# Mutating a minibinder against a HAD superfamily hydrolase

The starting design is a 65-residue helical minibinder that rests its second and third helices against a HAD superfamily hydrolase from Lactobacillaceae.

Target sequence: MISTGRPYTGIKSILTELGLQDQADQYAICFGGALVQTTDGRIINLRPLAYKSYLKLEAPTKMQQLHFQAVTRERIYTANRNISRYTVYESLITQQEIFYRTPSEMPKSSLIKAMIIDEESKINLLLGNWSAFAPLEKEINFCQSSPNYIEANALGVK

Starting design: MSERDRLIEQLAELKRRALAGEDPEELAAELFAAVQSYWESIPEEETIVDAINEVVRAARRRARQ

Predicted structure:
């Protein structure tokens, strides 16, 4: 069993090297626990981020001029017209393509998580001035997974 | 040659390197640096995003071989 913060797409080659690919009784924990699946593709557990929660995040991230994205199993979606260099890095590491979508065009039923993804100095300022996001903690689990990433998942994802 | 044209050319080269099986972390670092240079210009983002996605697809295709 492999556990990762990455999507399944980002660990397929490692599973193949270890001989763990395509098995009904071999498990991968992906997206930091938001998705559990077998290596032959069966979803065991999924904790999706609600579209309404995505919208509640989008407004304050836009107001603070932060790069912000929604993540599905296979794709990265952003409403930012100027693409963050951290998004392009993430895209290649996870092997997920980047799509521009307005907030109303986001996939409404398949969001795994959202990410605030930006320069460390901007992330530090946000963490020091958290009041716009604090009320959302009742419905969103926030985690800083690197100096440049704040991840927003459904409650119960760790 | 404009900064945009240089970025497009660099992305085409990164696609070729991805198809040749270069390490995704090295490719990601070069993408990161390339986009840093571009940030200082007005983005024509659909073409640039398409070229970035070509690099990503090339790396994904190679990883499945």
């Amino acid at each position: 069993m492999i556990s990762t913060g990455r999507p399944y797409t980002g660990i397929k080659s490692i599973l193949t090297e270890l001989g763990l690919q395509d098995q009904a009784d071999q498990y991968a924990i992906c997206f930091g626990g938001a998705l559990v699946q077998t290596t032959d593709g069966r979803i065991i557990n999924l904790r999706p981020l609600a579209y309404k929660s995505y919208l509640k995040l989008e407004a304050p991230t836009k107001m603070q001029q932060l790069h912000f994205q929604a993540v599905t199993r296979e794709r990265i979606y952003t409403a930012n017209r100027n693409i963050s260099r951290y998004t392009v890095y993430e895209s290649l590491i996870t092997q997920q393509e980047i799509f521009y979508r307005t907030p109303s065009e986001m996939p409404k039923s398949s969001l795994i998580k959202a990410m605030i993804i930006d320069e460390e100095s901007k992330i530090n300022l946000l963490l020091g001035n958290w009041s716009a996001f604090a009320p959302l903690e009742k419905e969103i689990n926030f985690c800083q997974s690197s100096p440049n990433y704040i991840e927003a998942n459904a409650l119960g994802v760790k | 040659m404009s900064e945009r044209d240089r970025l497009i050319e660099q992305l085409a080269e990164l696609k070729r390197r991805a198809l040749a099986g270069e390490d995704p972390e090295e490719l990601a670092a070069e993408l990161f640096a390339a986009v840093q240079s571009y940030w200082e210009s007005i983005p024509e983002e659909e073409t640039i995003v398409d070229a970035i996605n070509e690099v990503v697809r090339a790396a994904r295709r190679r990883a499945r071989q």

On the binder's second helix, Ala28, Leu31, Phe32 and Val35 cover a target helix bearing Arg85, Tyr86, Val88, Tyr89 and Leu92. On the third, Ile52, Val55 and Val56 cover more of that surface, while Asn53 and Arg57 engage the target strand at Glu97 and Ile98.

All complexes here are computer models, and all binding outcomes are predictions drawn from them, not measurements. Mutations are always in the binder, and each mutant is compared with the parent sequence, the best design up to that point.

1. Q: Helical residues Gln36 and Ala63 just graze target Arg85 and Ser13, respectively. Does Gln36Ser + Ala63Ser leave predicted binding intact? A: Yes, and it improves it. The binder shifts, Ser36 hydrogen-bonds to target Arg85, Ser63 does the same with target Gln95, and binder Leu31 reaches target Val88. Small hydroxyl side chains seem to suit these polar edges, though neither serine can be credited alone. This mutant becomes the parent sequence.

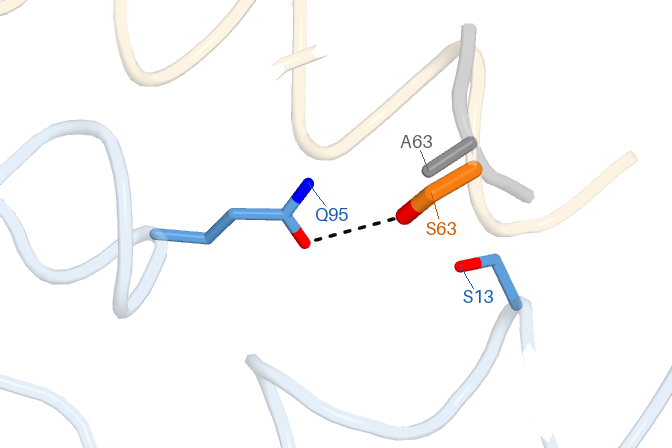
Ala63Ser beside target Ser13 and Gln95, with the old side chain in gray, the new one in orange and target residues in blue. Throughout, dashed lines are the polar contacts of just the one model drawn; a bond that most other predictions lack is treated as absent in the text.

2. Q: Glu45, at the start of the third helix, has no lasting contact with the target. Is Glu45Pro predicted to be a poorer binder than the parent sequence? A: No, a better one. Pro45 lies against target Arg81. Proline fits well in the first turn of a helix, so it may steady the backbone while adding contact. The mutation is carried forward.

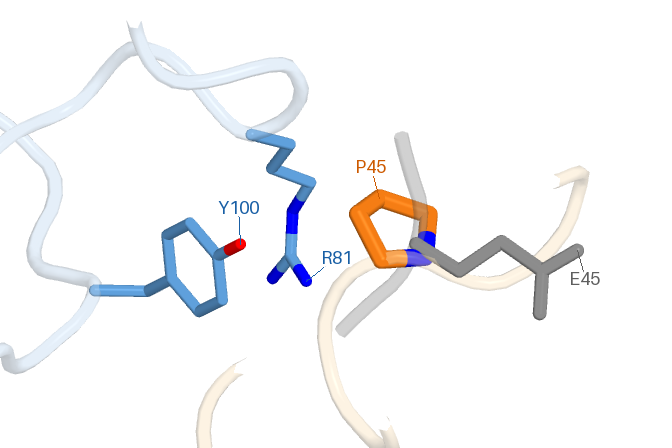
Glu45Pro with target Arg81 and Tyr100.

3. Q: Loop residue Ile42 makes no stable target contact, and Val55, on the third helix, leans on target Leu92. Is Ile42Lys + Val55Ile predicted to improve on the parent sequence? A: No, it is a large step backward. Lys42 finds no partner and Ile55 still meets Leu92, so the contacts do not explain the loss. Both mutations are dropped.

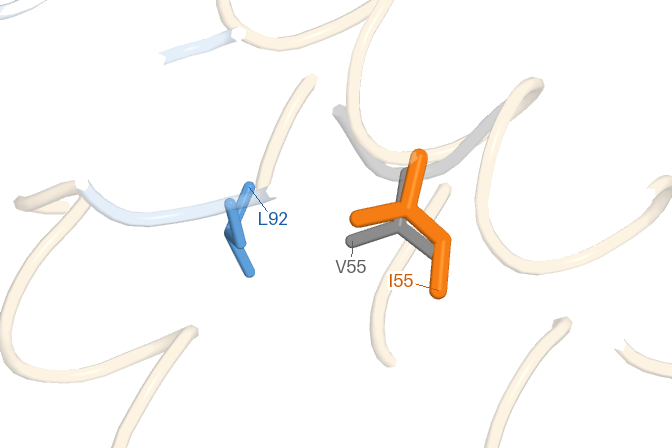
Val55Ile with target Leu92.

4. Q: Phe32 nestles among target Arg85, Tyr86 and Tyr89, Arg57 forms a salt bridge with target Glu97, and Arg64, near the C-terminus, has no settled contact. Does Phe32Ile + Arg57Met + Arg64Tyr preserve modelled binding? A: No, it impairs it severely. Ile32 touches target Tyr89 and Ile93 but leaves Arg85 and Tyr86, and Met57 touches Glu97 without pairing charges. Tyr64 meets target Lys12, and binder Arg60 gains a salt bridge to target Glu74. These gains probably cannot repay the lost aromatic ring and charge, and the parent sequence stands.

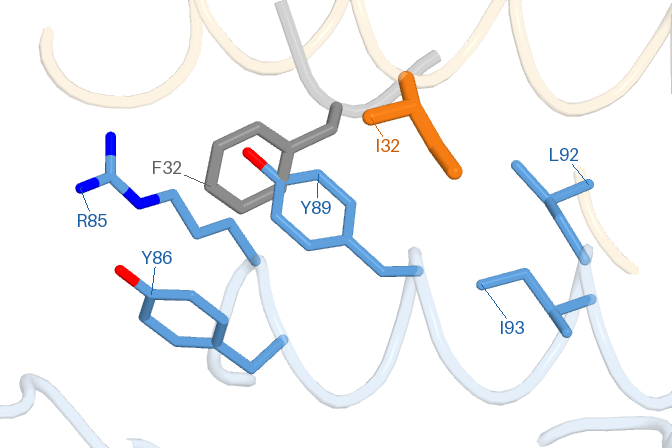
Phe32Ile with target Arg85, Tyr86, Tyr89, Leu92 and Ile93.

5. Q: Glu25, early in the second helix, pairs with target Arg6 and touches target Ile93, while Arg57 pairs with target Glu97. Is Glu25Val + Arg57His expected to bind more poorly? A: Yes, it is a poorer binder. Val25 keeps only the Ile93 contact, and the shorter, mostly neutral His57 hardly reaches Glu97. The lost salt bridges are the likely cause, in unknown shares. Neither mutation is kept.

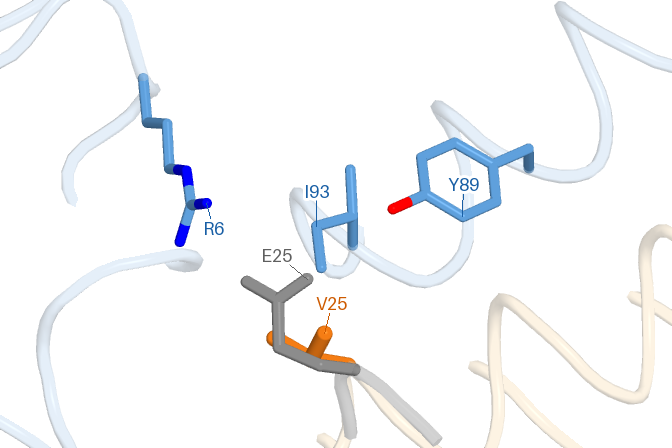
Glu25Val with target Arg6, Tyr89 and Ile93.

6. Q: Pro24, at the head of the second helix, skims target Leu92, Ile93 and Gln95. Is Pro24Thr a predicted improvement? A: No, the two are roughly equal. Thr24 sits more firmly against Leu92, but that apparently adds little, and the parent sequence keeps its proline.

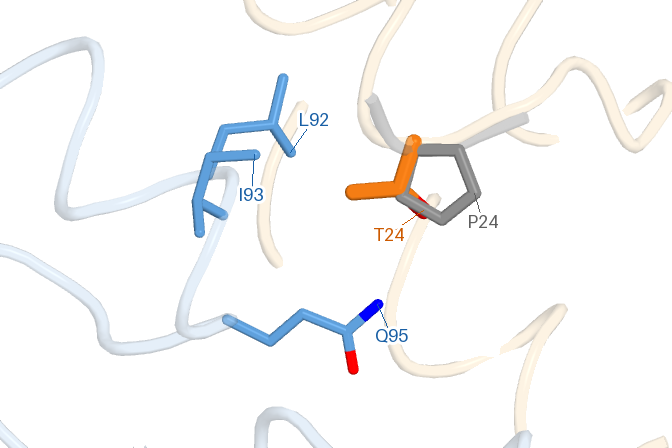
Pro24Thr with target Leu92, Ile93 and Gln95.

7. Q: Ala29, on the second helix, brushes target Tyr89. On the third, Glu46 forms a salt bridge with target Arg81 and touches target Tyr100, while Thr47 has no regular partner. Does Ala29Arg + Glu46Gln + Thr47Glu leave predicted binding intact? A: Yes, and it improves it. Arg29 still only brushes Tyr89, and neither Gln46 nor Glu47 holds the target. Binder Leu31, Pro45 and Val56 lose target Leu92, Arg81 and Ser91, respectively, but binder Ser41 gains a hydrogen bond to target His67. The benefit may be indirect, through a better seating of the loop between the helices. All three mutations enter the parent sequence.

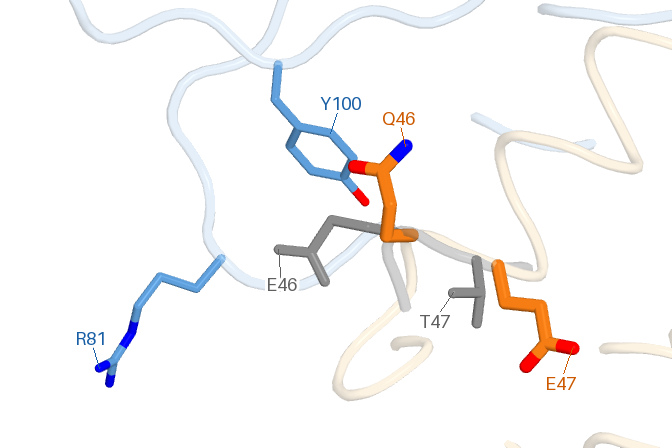
Glu46Gln + Thr47Glu with target Arg81 and Tyr100.

8. Q: Pro24 skims target Leu92 and Gln95, Ser37 on the second helix has no firm contact, and Val56 on the third lies against target Leu92, Gln95, Gln96 and Glu97. Is Pro24Thr + Ser37Arg + Val56Thr a poorer binder in the model? A: Yes, a poorer one. Thr24 meets Leu92, Arg37 finds no partner, and Thr56 trades Leu92 for a hydrogen bond to target Ser91. Binder Glu40 also loses its backbone hydrogen bond to target Arg85. Either loss could matter, and the mutant is set aside.

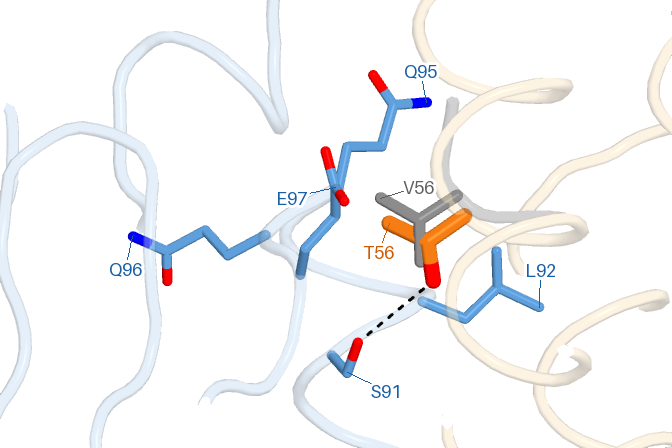
Val56Thr with target Ser91, Leu92, Gln95, Gln96 and Glu97.

9. Q: Val56 bridges target Leu92 and the stretch from Gln95 to Glu97. Is Val56Thr alone predicted to be an improvement? A: No, a step backward. Thr56 bonds to target Ser91 but lets go of Leu92 and Glu97, and binder Pro45 leaves target Asn82 and Ile83. Threonine has nearly valine's shape with a hydroxyl in place of a methyl, so this site probably favors nonpolar contact over an added hydrogen bond. Valine stays.

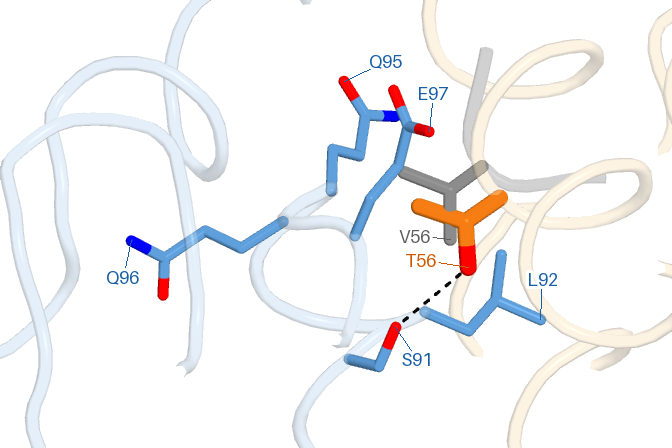
Val56Thr with target Ser91, Leu92, Gln95, Gln96 and Glu97.

10. Q: Pro24 lightly touches target Leu92 and Gln95, and Arg64 lies near the like charge of target Lys12. Does Pro24Thr + Arg64Gln preserve computed binding? A: No, it impairs it. Thr24 makes the same light contacts, and neutral Gln64 grazes Lys12. Removing a repulsion might be expected to help, but binder Glu40 and Ser41 lose their hydrogen bonds to target Arg85 and His67, which may count for more. The parent sequence is unchanged.

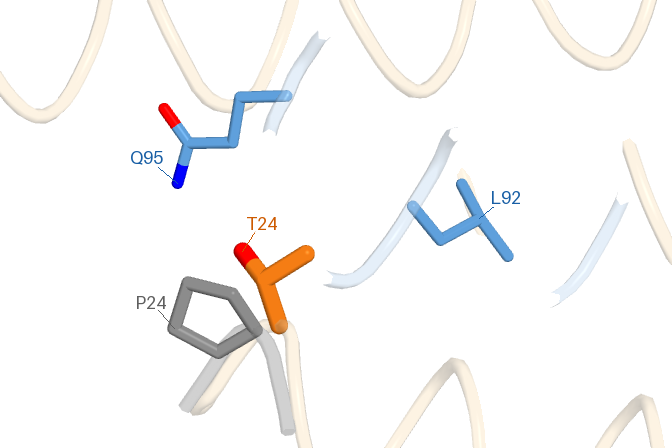
Pro24Thr with target Leu92 and Gln95.

11. Q: Val55 rests on target Leu92, and Arg64 is close to target Lys12. Is Val55Ile + Arg64Gln predicted to bind more poorly? A: Yes, more poorly. Ile55 keeps Leu92 and Gln64 hardly meets Lys12. Binder Leu31, Val35 and Val56 gain contacts along the target helix, yet the same loop hydrogen bonds disappear, suggesting that extra packing does not replace them. Both mutations are discarded.

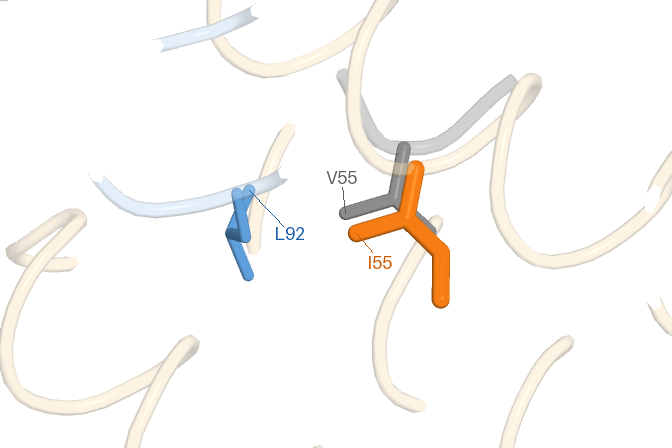
Val55Ile with target Leu92.

12. Q: In the binder loop, Ser41 hydrogen-bonds to target His67. Is Ser41Val expected to improve on the parent sequence? A: No, it is a step backward. Valine has no hydroxyl to offer and makes no lasting contact, and neighboring Glu40 loses its backbone bond to target Arg85. The serine likely helps hold the loop in place, and it is retained.

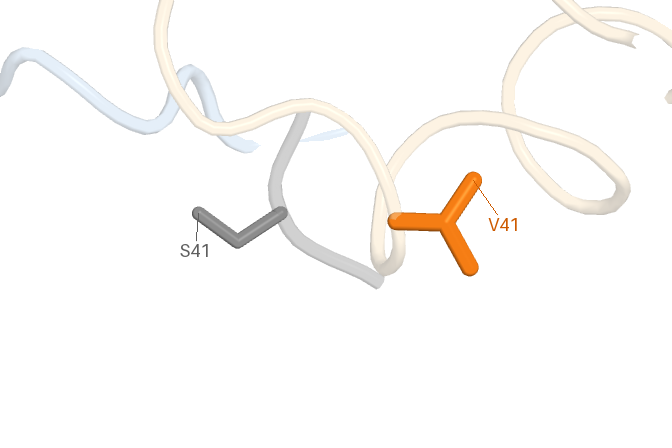
Ser41Val, with the old binder laid onto the new pose and no target residue near enough to draw.

13. Q: Pro24 skims target Leu92 and Gln95, and loop residue Glu44 skims target Arg81 and Asn82. Does Pro24Thr + Glu44Asp leave modelled binding intact? A: No, it impairs it. Thr24 settles against Leu92 and Asp44 forms a salt bridge with Arg81, but binder Glu40 comes away from target Arg85 and Glu119. The new charge pair may not be worth the disturbed loop. Neither mutation is adopted.

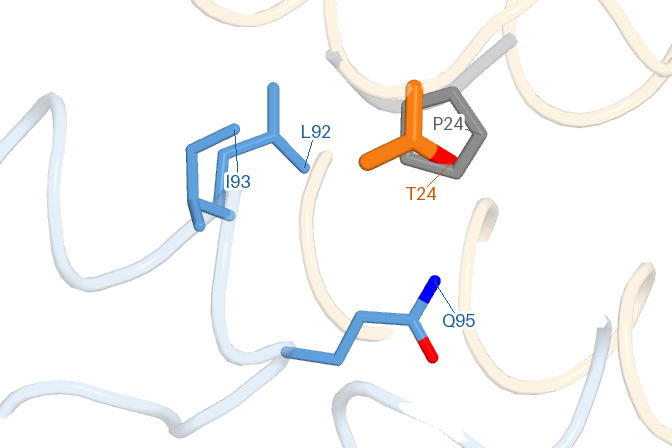
Pro24Thr with target Leu92, Ile93 and Gln95.

14. Q: Pro24 has only glancing contact with target Leu92 and Gln95. Does Pro24Thr alone give a poorer predicted binder than the present parent sequence? A: Yes, a poorer one, although it was neutral in mutant 6. Thr24 meets Leu92 and binder Trp39 bonds to the backbone of target Ile83, but binder Glu40 and Ser41 lose their hydrogen bonds. The present seating may depend more on proline's rigidity, so a mutation's effect can vary with its background. Proline stays.

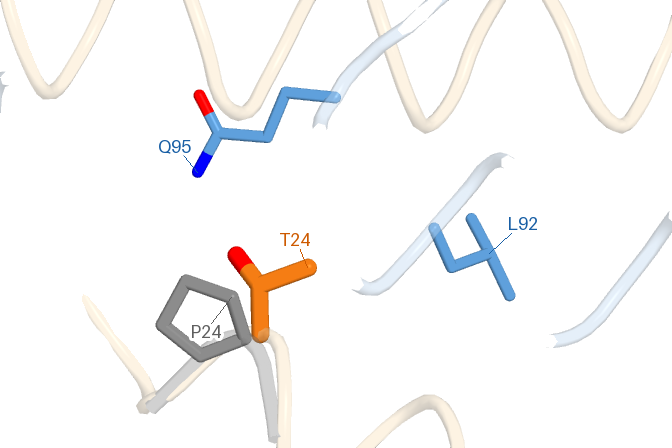
Pro24Thr with target Leu92 and Gln95.

15. Q: Pro24 grazes target Leu92 and Gln95, Val56 covers Leu92 and Gln95 to Glu97, and Arg64 neighbors target Lys12. Is Pro24Thr + Val56Thr + Arg64Gln a predicted improvement? A: No, a step backward. Thr24 touches Leu92, Thr56 exchanges Leu92 for target Ser91, and Gln64 grazes Lys12. Binder Ser41 and Pro45 lose their hold on the target. Both threonines are unfavorable singly, and the glutamine evidently does not rescue them. The parent sequence remains.

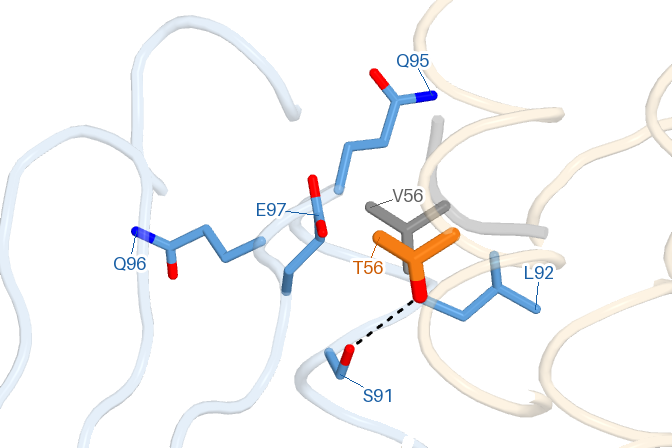
Val56Thr with target Ser91, Leu92, Gln95, Gln96 and Glu97.

16. Q: Glu25 pairs with target Arg6 and touches target Ile93, while Val55 and Val56 both contact target Leu92. Does Glu25Arg + Val55Ile + Val56Thr preserve predicted binding? A: No, it impairs it. Arg25 keeps Ile93 but cannot pair with another arginine, Ile55 keeps Leu92, and Thr56 again gives up Leu92 and bonds to target Ser91. The charge reversal may contribute, though Val56Thr could account for the decline by itself. None is carried forward.

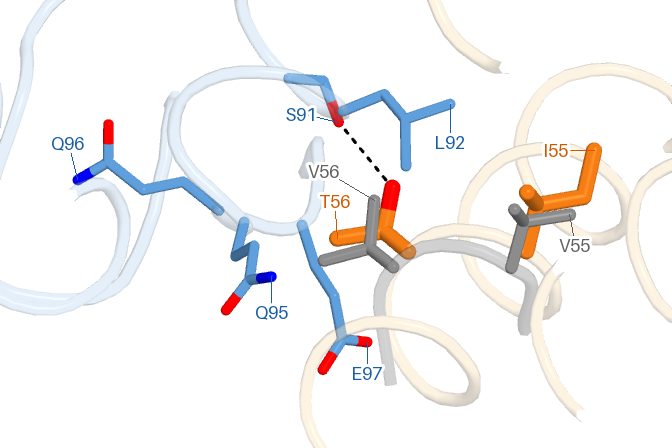
Val56Thr + Val55Ile with target Ser91, Leu92, Gln95, Gln96 and Glu97.

17. Q: Val56 lies on target Leu92 and Gln95 to Glu97, and Arg64 sits near target Lys12. Is Val56Thr + Arg64Gln computed to be a poorer binder? A: Yes, a poorer binder. Thr56 bonds to target Ser91 and leaves Leu92, Gln64 skims Lys12, and binder Glu40 and Ser41 lose their hydrogen bonds. Relieving the charge repulsion again seems too little to compensate, and the mutant is dropped.

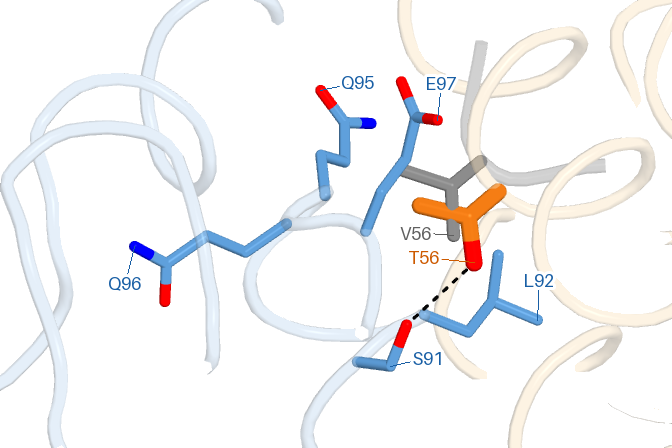
Val56Thr with target Ser91, Leu92, Gln95, Gln96 and Glu97.

18. Q: Loop residue Glu40 makes a backbone-to-backbone hydrogen bond with target Arg85 and touches target Glu119 despite their like charges. Is Glu40Asp predicted to be an improvement? A: No, a step backward. Asp40 has no stable contact, and binder Ser41, Ile42 and Pro45 lose target His67, Ile83 and Asn82, respectively. Aspartate is one methylene shorter and has different backbone preferences, which may reshape the loop. Glutamate is kept.

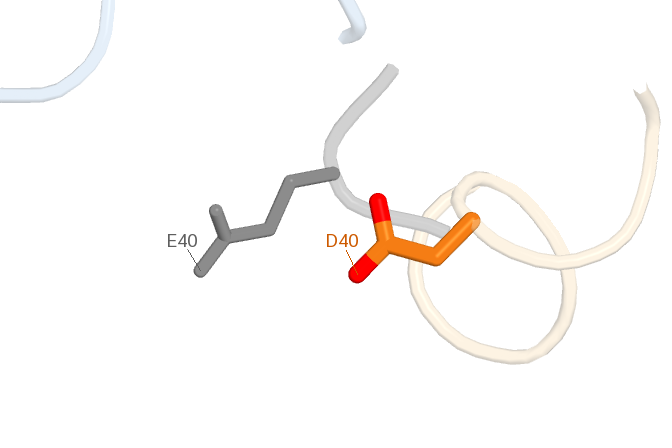
Glu40Asp, with the old binder laid onto the new pose and no target residue near enough to draw.

The best design overall is mutant 7, which carries Ala29Arg + Gln36Ser + Glu45Pro + Glu46Gln + Thr47Glu + Ala63Ser. It is predicted to bind far better than the starting design, with a confidently modelled interface.

Final design: MSERDRLIEQLAELKRRALAGEDPEELARELFAAVSSYWESIPEPQEIVDAINEVVRAARRRSRQ

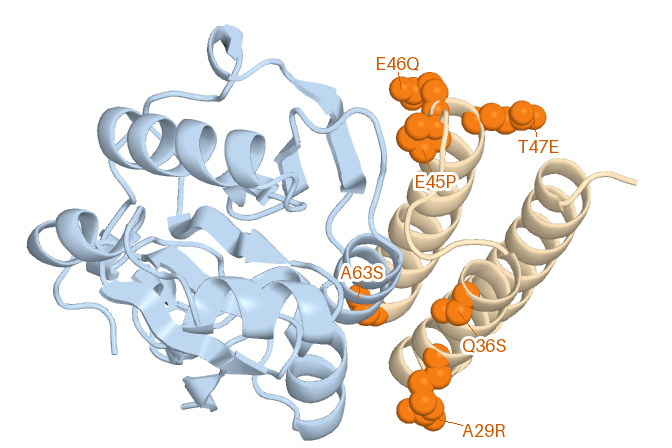
The whole final complex, with the target in pale blue, the binder in pale orange and side chains that differ from the start as orange spheres.

What does this target want from a binder? The predictions favor nonpolar cover for the target helix from Arg85 to Ile93, supplied by binder Ala28, Leu31, Phe32, Val35, Ile52, Val55 and Val56. The evidence is clearest for valine over threonine at 56. An aromatic ring at 32 and valine at 55 also look preferable, though they were changed only alongside other residues.

Around that core, the models favor matched polar partners: binder Glu25 for target Arg6, binder Arg57 and Arg60 for target Glu97 and Glu74, and binder Asn53 for the backbone of target Ile98. Serines at binder positions 36 and 63, introduced together, bond to target Arg85 and Gln95.

The predictions also favor keeping the binder loop seated, with glutamate at 40, serine at 41, the backbone bond from Ile42 to target Ile83, and prolines at the helix starts, 24 and 45. They argue against a polar residue at 56, against removing the charges at 25 and 57, and against judging any contact in isolation, since a new salt bridge or a relieved repulsion brings no predicted gain in the mutants where the loop comes loose.